# Nanobody design against a Sulfurospirillum AMIN domain-containing protein

Target sequence: MEGNTFKLIDDLSFYINQNEITIFTKDTKVRDFLIADPYKVVVDFKKVNSYATRTLDFKKAPFVSATLGDHDDFYRIAILLDGHYRYDIEAFKGGYIIKLK

Starting nanobody (the binder), numbered sequentially along the chain: QVQLVESGGGLVRPGGSLRLSCAASGSDFTPVLTGWYRQAPGKQRELVARILDDDRTSYADSVKGRFTISRDNAKNAVYLQMNSLKPEDTAVYYCNAIMTDDGVKAYWGQGTQVTVSS

In silico complex, binder last:
């Protein structure tokens, strides 16, 4: 009964519905942007821990996978998309909602 | 432990209305996201509507303008008002809640049948 929720690490999970992906986290977003070739929505968070690189495959079009990468001053969540989309991102109590357009 | 129970389904004529209720039982029901899903025979379950803890809502295109999700925190309940019902709205409707106070946990109800038929 948990087919829409995907856990990456204890304190960071995803919830996917159609063209919407939610990042459940207590961490503060620093920035977000889209990159190409391949298309990814990238979200950087203030670093509160050190993290090993991890990839989570969703198999939930349009969202293919998410990869966590650790950096000096932040960690990065890169969400691989199945094509070219625009997006909006909004904060809420549980984290951040990304809607593809 | 949280249990969700849907009610309010039934048989209704096209153009009619129904109001679904989802009641939470158990302690400390403080979801960050609650929603209604539906599943018709032979089809995948789809999100119908969701409401955030700050009352922002989102709807599937197929129900916009006809369905309204709402919440009553005093009753630990979430509702789906369904107006102008169509045969294509026939499905089992499930309520869902996401809580994040001790990790991310999803809770689902058992479902309530809605049938729209002449």
């Amino acid at each position: 009964m948990e087919g829409n929720t995907f856990k990456l690490i204890d304190d960071l999970s995803f919830y996917i519905n159609q063209n919407e992906i939610t990042i459940f986290t207590k961490d503060t977003k620093v920035r977000d942007f889209l990159i190409a070739d391949p298309y990814k929505v990238v979200v950087d968070f203030k670093k509160v821990n050190s993290y090993a690189t991890r990839t989570l495959d969703f198999k939930k079009a349009p969202f293919v996978s998410a990869t966590l990468g650790d950096h000096d001053d932040f960690y990065r969540i890169a969400i691989l998309l199945d094509g070219h989309y625009r997006y909006d991102i909004e904060a809420f109590k549980g984290g951040y909602i990304i809607k593809l357009k | 432990q949280v249990q969700l129970v849907e009610s309010g389904g039934g048989l209704v004529r096209p153009g009619g209305s129904l109001r679904l209720s989802c009641a939470a039982s158990g302690s400390d029901f403080t979801p960050v996201l609650t929603g209604w899903y539906r599943q018709a025979p032979g089809k995948q379950r789809e999100l119908v509507a969701r409401i955030l803890d700050d009352d922002r809502t989102s709807y599937a295109d197929s129900v916009k303008g006809r369905f309204t999700i709402s919440r009553d925190n005093a009753k630990n309940a979430v509702y789906l008002q369904m107006n102008s019902l169509k045969p294509e709205d026939t499905a089992v409707y499930y309520c869902n809640a996401i809580m994040t106070d001790d990790g991310v946990k999803a809770y689902w109800g058992q479902g309530t049948q809605v049938t729209v038929s002449s």

All structures and effects on binding below are computational predictions, not measurements.

## 1. P31F/V104P

The modelled interface after P31F/V104P is plausibly less stable. CDR1 position 31 has no lasting target contact with either side chain, and in CDR3, proline rests on target S13 and F24 just as valine does. These contacts do not explain the decline. The starting design remains the parent sequence.

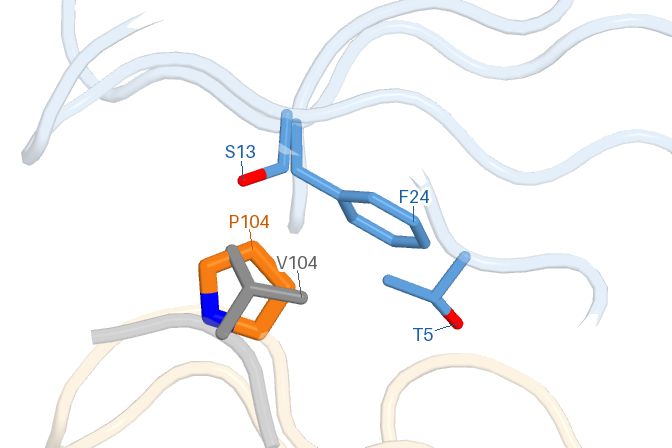
V104P beside target T5, S13 and F24, with the old side chain gray, the new one orange and target residues blue. In every panel, a dashed line is a polar contact in that particular model; the text counts only contacts that most of the models share.

## 2. V32K/I98V/M99T

When V32K/I98V/M99T is introduced, predicted binding improves. In CDR1, V32 touches target F24, F92, K93 and G94, whereas lysine keeps only F24. In CDR3, the smaller V98 retains target F24 and adds Y15; position 99 stays out of contact.

The pose shifts: binder L33 gains target T22 and F92, and binder Y37 hydrogen-bonds to target N17, which binder L47 leaves. The benefit may come from this reseating rather than any single side chain. The variant becomes the parent sequence.

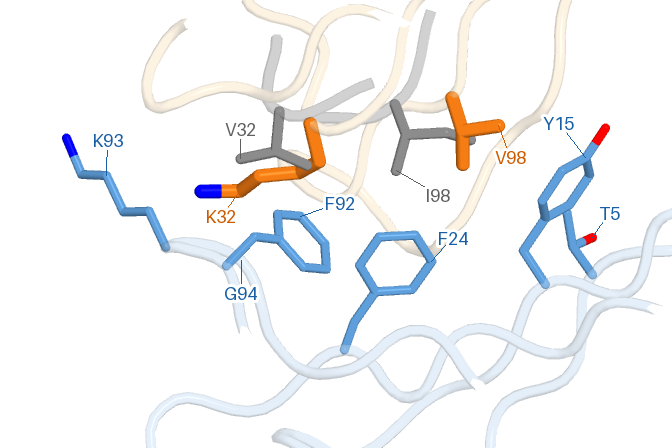
V32K and I98V with target Y15, F24, F92, K93 and G94.

## 3. L52D/R56V

L52D/R56V is predicted to reduce affinity. In CDR2, L52 lies against target F92 and I97. Aspartate keeps F92 and hydrogen-bonds to the target K93 backbone, but loses I97. Valine gives up R56's salt bridge to target E90 and its hydrogen bond to the A91 backbone. Binder K32 and L33 also lose target F24. One new hydrogen bond apparently cannot repay the lost nonpolar contact and charge pairing, and neither replacement is kept.

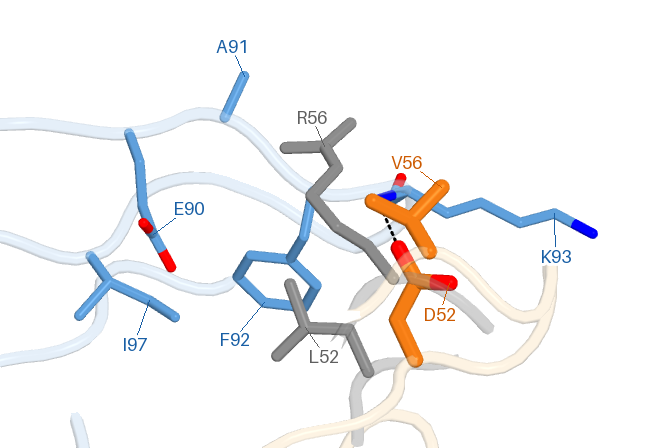
L52D and R56V with target E90, A91, F92, K93 and I97.

## 4. K32Y/R50I/R56N

After K32Y/R50I/R56N, the predicted interface is much less stable, and the binder cannot be placed reliably. In the parent sequence, K32 touches target F24, while CDR2 residues R50 and R56 form salt bridges with target E20 and E90. Neutral side chains cannot make those ion pairs, a likely cost, though the tyrosine ring may also contribute. The variant is dropped.

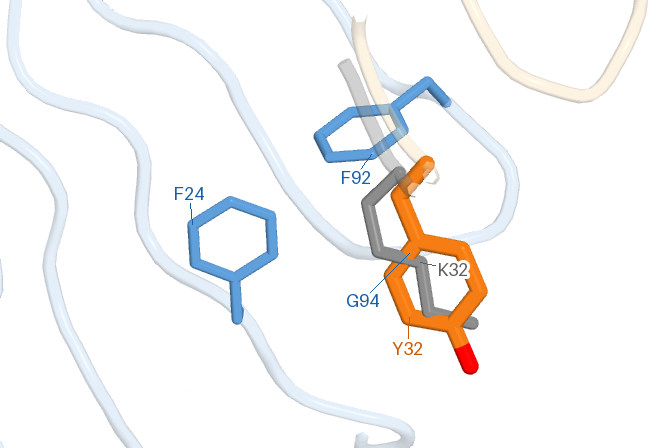
K32Y with target F24, F92 and G94.

## 5. L33D/L52Y

Introducing L33D/L52Y sharply weakens predicted binding and leaves no trustworthy pose. Binder L33 normally sits against target T22, F24 and F92, and binder L52 against F92 and I97. Aspartate would put a charge on a largely nonpolar surface, and tyrosine may be too bulky for the space leucine fills. Both leucines stay.

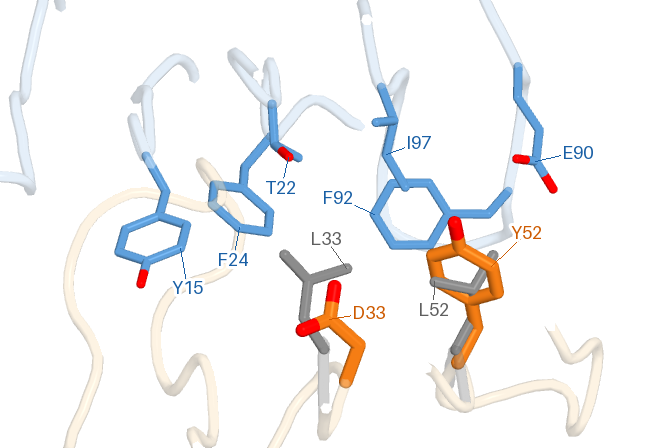
L33D and L52Y laid onto the parent pose, with target Y15, T22, F24, F92 and I97.

## 6. T34L/V104P

T34L/V104P is computed to enhance affinity. CDR1 position 34 makes no sustained target contact before or after. V104 now touches target T5, F6, S13 and F24; proline exchanges F24 for K7 and adds a backbone hydrogen bond to T5. Binder N96 loses its hydrogen bond to target Y15.

Proline may hold CDR3 in a shape suited to this target strand. However, V104P was also part of the unfavorable step 1, so any benefit may depend on the shifted pose or its companion replacement. Both replacements carry forward.

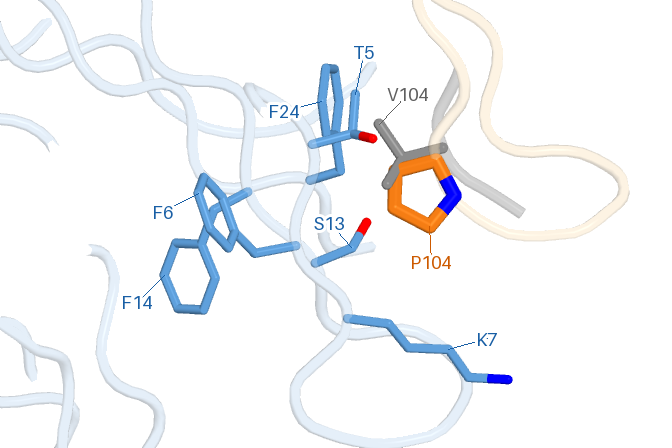
V104P with target T5, F6, K7, S13 and F24.

## 7. K32F/D53W/V98L

The computed interface after K32F/D53W/V98L is far less stable, with no dependable binding position. In the parent sequence, K32 touches target F24, and V98 touches Y15 and F24. D53 in CDR2 lies against target F92 and K93 and hydrogen-bonds to the G94 backbone. All three replacements add bulk at existing contacts, so crowding is a reasonable guess. None is kept.

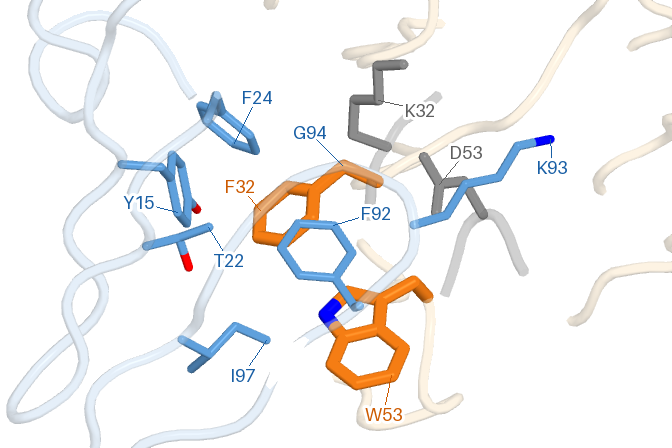
K32F, D53W and V98L with target Y15, F24, F92, K93 and G94.

## 8. K32F/D54N/P104D

With K32F/D54N/P104D, predicted binding weakens greatly and the pose is uncertain. D54 in CDR2 normally touches target F92 and K93 and hydrogen-bonds to the K93 backbone; asparagine removes a negative charge beside that lysine. P104D trades the rigid ring lying along target T5, F6, K7 and S13 for a charged group.

Every variant so far with an aromatic residue at binder position 32 lacks a reliable pose, though each has other changes. The parent sequence stands.

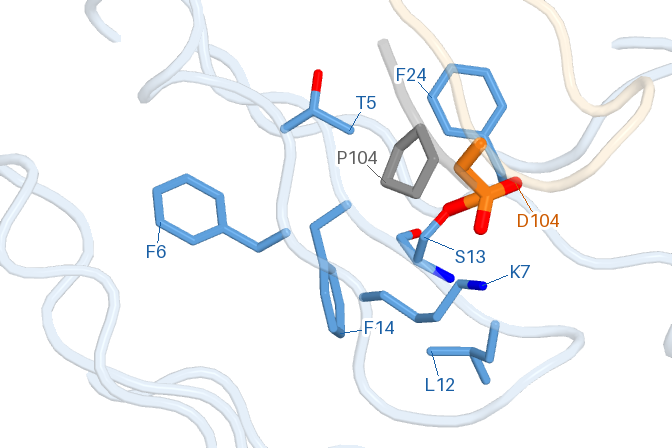
P104D with target T5, F6, K7, S13 and F24.

## 9. R50Y/K105S

R50Y/K105S is predicted to be strongly affinity-reducing, and no convincing pose emerges. Binder R50 pairs with target E20, whereas K105 in CDR3 only grazes target T5. Loss of the salt bridge is the likelier cause, consistent with step 4, although neither step isolates it. The variant is discarded.

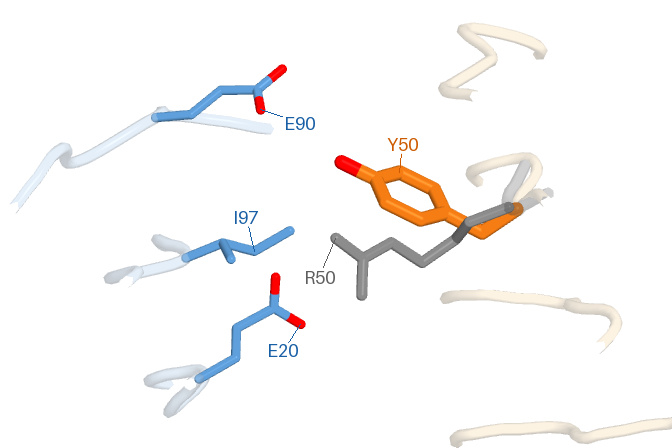
R50Y laid onto the parent pose, with target E20, E90 and I97.

## 10. D28I/S58N

The modelled interface after D28I/S58N is plausibly much more stable. CDR1 position 28 has no persistent target contact in either form. In CDR2, S58 has none either, but the longer asparagine reaches target E90 and forms a hydrogen bond. An amide donor suits that carboxylate and offers the visible explanation, though an indirect effect of D28I is possible. This becomes the parent sequence.

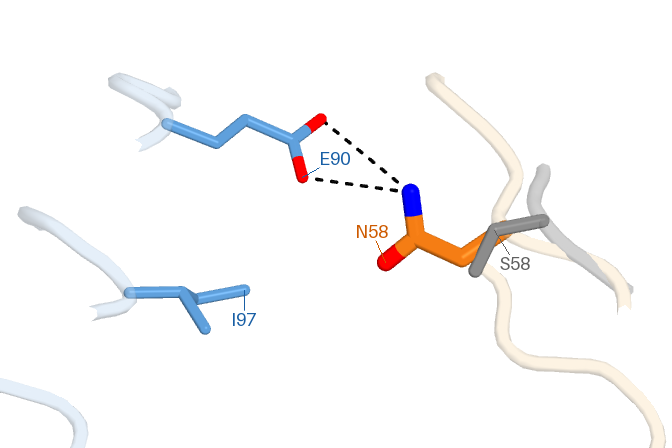
S58N with target E90 and I97.

## 11. L52R/D53Q

When L52R/D53Q is introduced, computed binding is much weaker. Binder R52 keeps leucine's contacts with target F92 and I97 and adds a salt bridge to E90, but binder N58 loses its hydrogen bond to that glutamate. Q53 only brushes target K93 and G94, giving up aspartate's F92 contact and G94 backbone hydrogen bond. The new ion pair seems to replace an existing interaction while the hold on the target loop loosens. The pair is not kept.

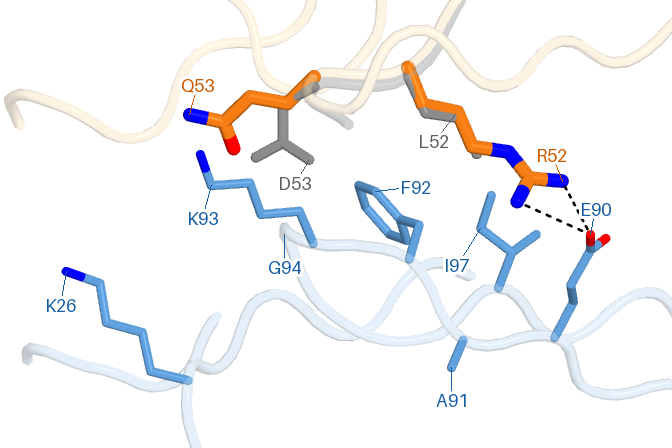
L52R and D53Q with target E90, F92, K93, G94 and I97.

## 12. L33T/D53V

The predicted effect of L33T/D53V is lower affinity. Binder L33 spans target Y15, T22, F24 and F92; the shorter threonine reaches only the two phenylalanines. V53 stays against target F92 and K93, but its side chain cannot hydrogen-bond, and the bond to G94 disappears. Binder K32 gains target G94 and binder R56 gains F92, while binder R45 loses target M1. These adjustments appear insufficient, and the parent sequence is retained.

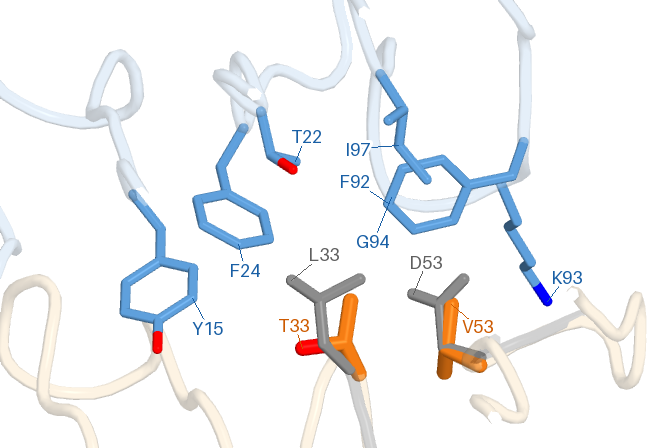
L33T and D53V with target Y15, T22, F24, F92, K93 and G94.

## 13. L52M/T100W

After L52M/T100W, the predicted interface is markedly less stable. Methionine preserves binder L52's contacts with target F92 and I97. In CDR3, tryptophan keeps T100's contact with target F24 and adds S13. Nearby, binder P104 trades target F6 and K7 for F24, and binder L33 loses Y15. The large indole may displace its neighbors, and new contacts from binder R50 and R56 do not appear to compensate. The variant is dropped.

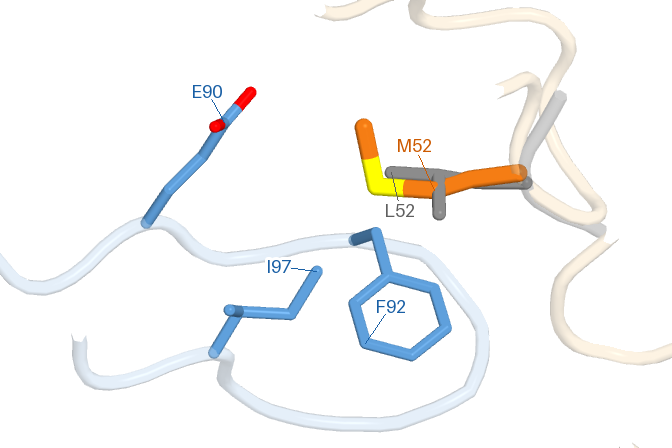
L52M with target E90, F92 and I97.

## 14. K32A/T99G/T100V

Introducing K32A/T99G/T100V greatly weakens modelled binding. Binder positions 32 and 100 still touch target F24, and 99 still makes no steady contact. Alanine even removes a positive charge close to target K26, and binder D53 gains a hydrogen bond to the K93 backbone.

The losses lie in CDR2, where L52 leaves target F92 and I97 and D54 leaves F92. A more flexible CDR3 or a smaller residue 32 might alter the seating, but local contacts do not settle the cause. The parent sequence is unchanged.

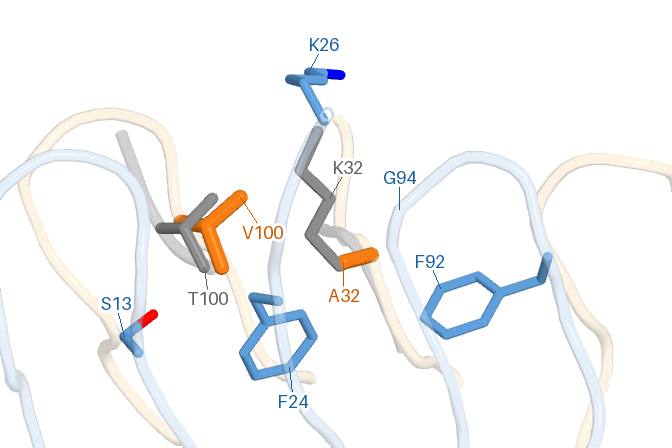
K32A and T100V with target S13, F24, K26, F92 and G94.

## 15. L33T/R56I

L33T/R56I is computed to reduce affinity. Threonine retains only target F92, losing leucine's contacts with Y15, T22 and F24. Binder R56 by now just skims target E90, A91 and F92, as does isoleucine. As in step 12, the evidence suggests that position 33 needs leucine's nonpolar reach. Neither replacement carries forward.

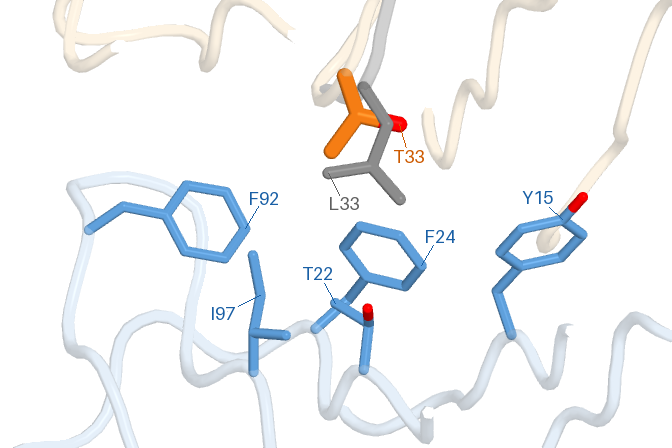
L33T with target Y15, T22, F24 and F92.

## 16. L52I/P104I

The modelled interface after L52I/P104I is plausibly far less stable. Binder I52 keeps target F92 and I97. I104 still touches target T5 and S13 and gains F24, but loses F6, K7 and proline's backbone hydrogen bond to T5. Binder L33 also loses target Y15, T22 and F92. New contacts from binder D53 and W108 seem not to offset this, suggesting that shape matters as well as hydrophobicity. The variant is not kept.

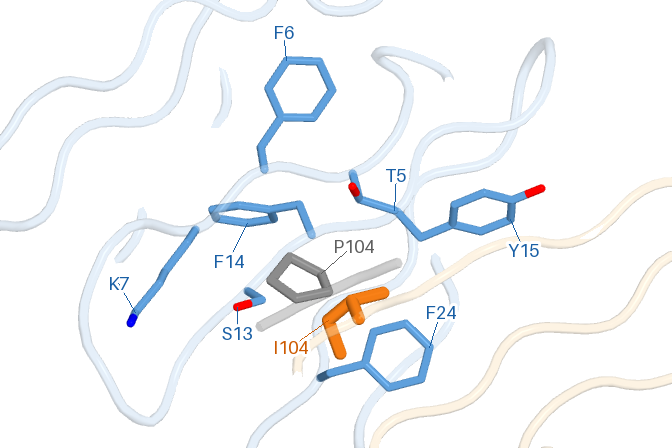
P104I with target T5, F6, K7, S13 and F24.

## What the predictions favor

The best design comes from step 10 and carries D28I/V32K/T34L/S58N/I98V/M99T/V104P. Its interface is confidently modelled, and its predicted binding is far better than that of the starting design.

Best sequence: QVQLVESGGGLVRPGGSLRLSCAASGSIFTPKLLGWYRQAPGKQRELVARILDDDRTNYADSVKGRFTISRDNAKNAVYLQMNSLKPEDTAVYYCNAVTTDDGPKAYWGQGTQVTVSS

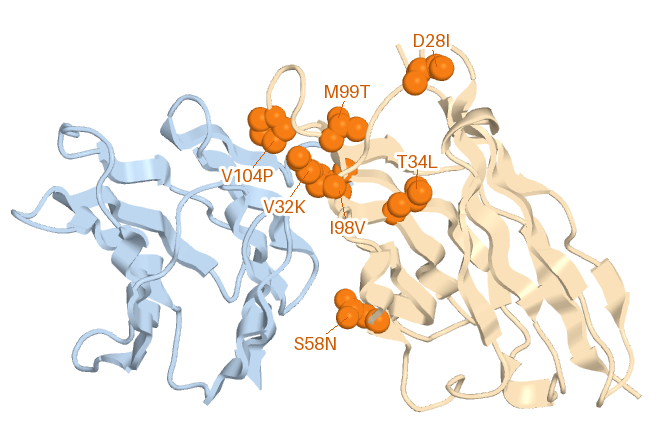
The whole complex, with the target pale blue, the binder pale orange and side chains that differ from the start as orange spheres.

Because replacements always come in groups, preferences at single positions are inferences. The predictions favor moderately sized nonpolar side chains on the surface formed by target Y15, T22, F24, F92 and I97. Binder L33 spans much of it, L52 covers F92 and I97, and V98 meets Y15 and F24, with K32 and T100 also against F24. Binder P104 supplies a compact, rigid contact along target T5 to K7.

Around this surface, the models favor matched polar partners: binder R50 for target E20, N58 for E90, Y37 for N17, and D53 and D54 for the backbone at target K93 and G94.

The changes to avoid, on these predictions, are aromatic bulk at binder positions 32, 52, 53 and 100, short polar residues at 33, charges at 52 or 104, and loss of R50. Even conservative replacements of L52 appear only in less favorable variants, and a new contact seems worth little when it displaces established ones.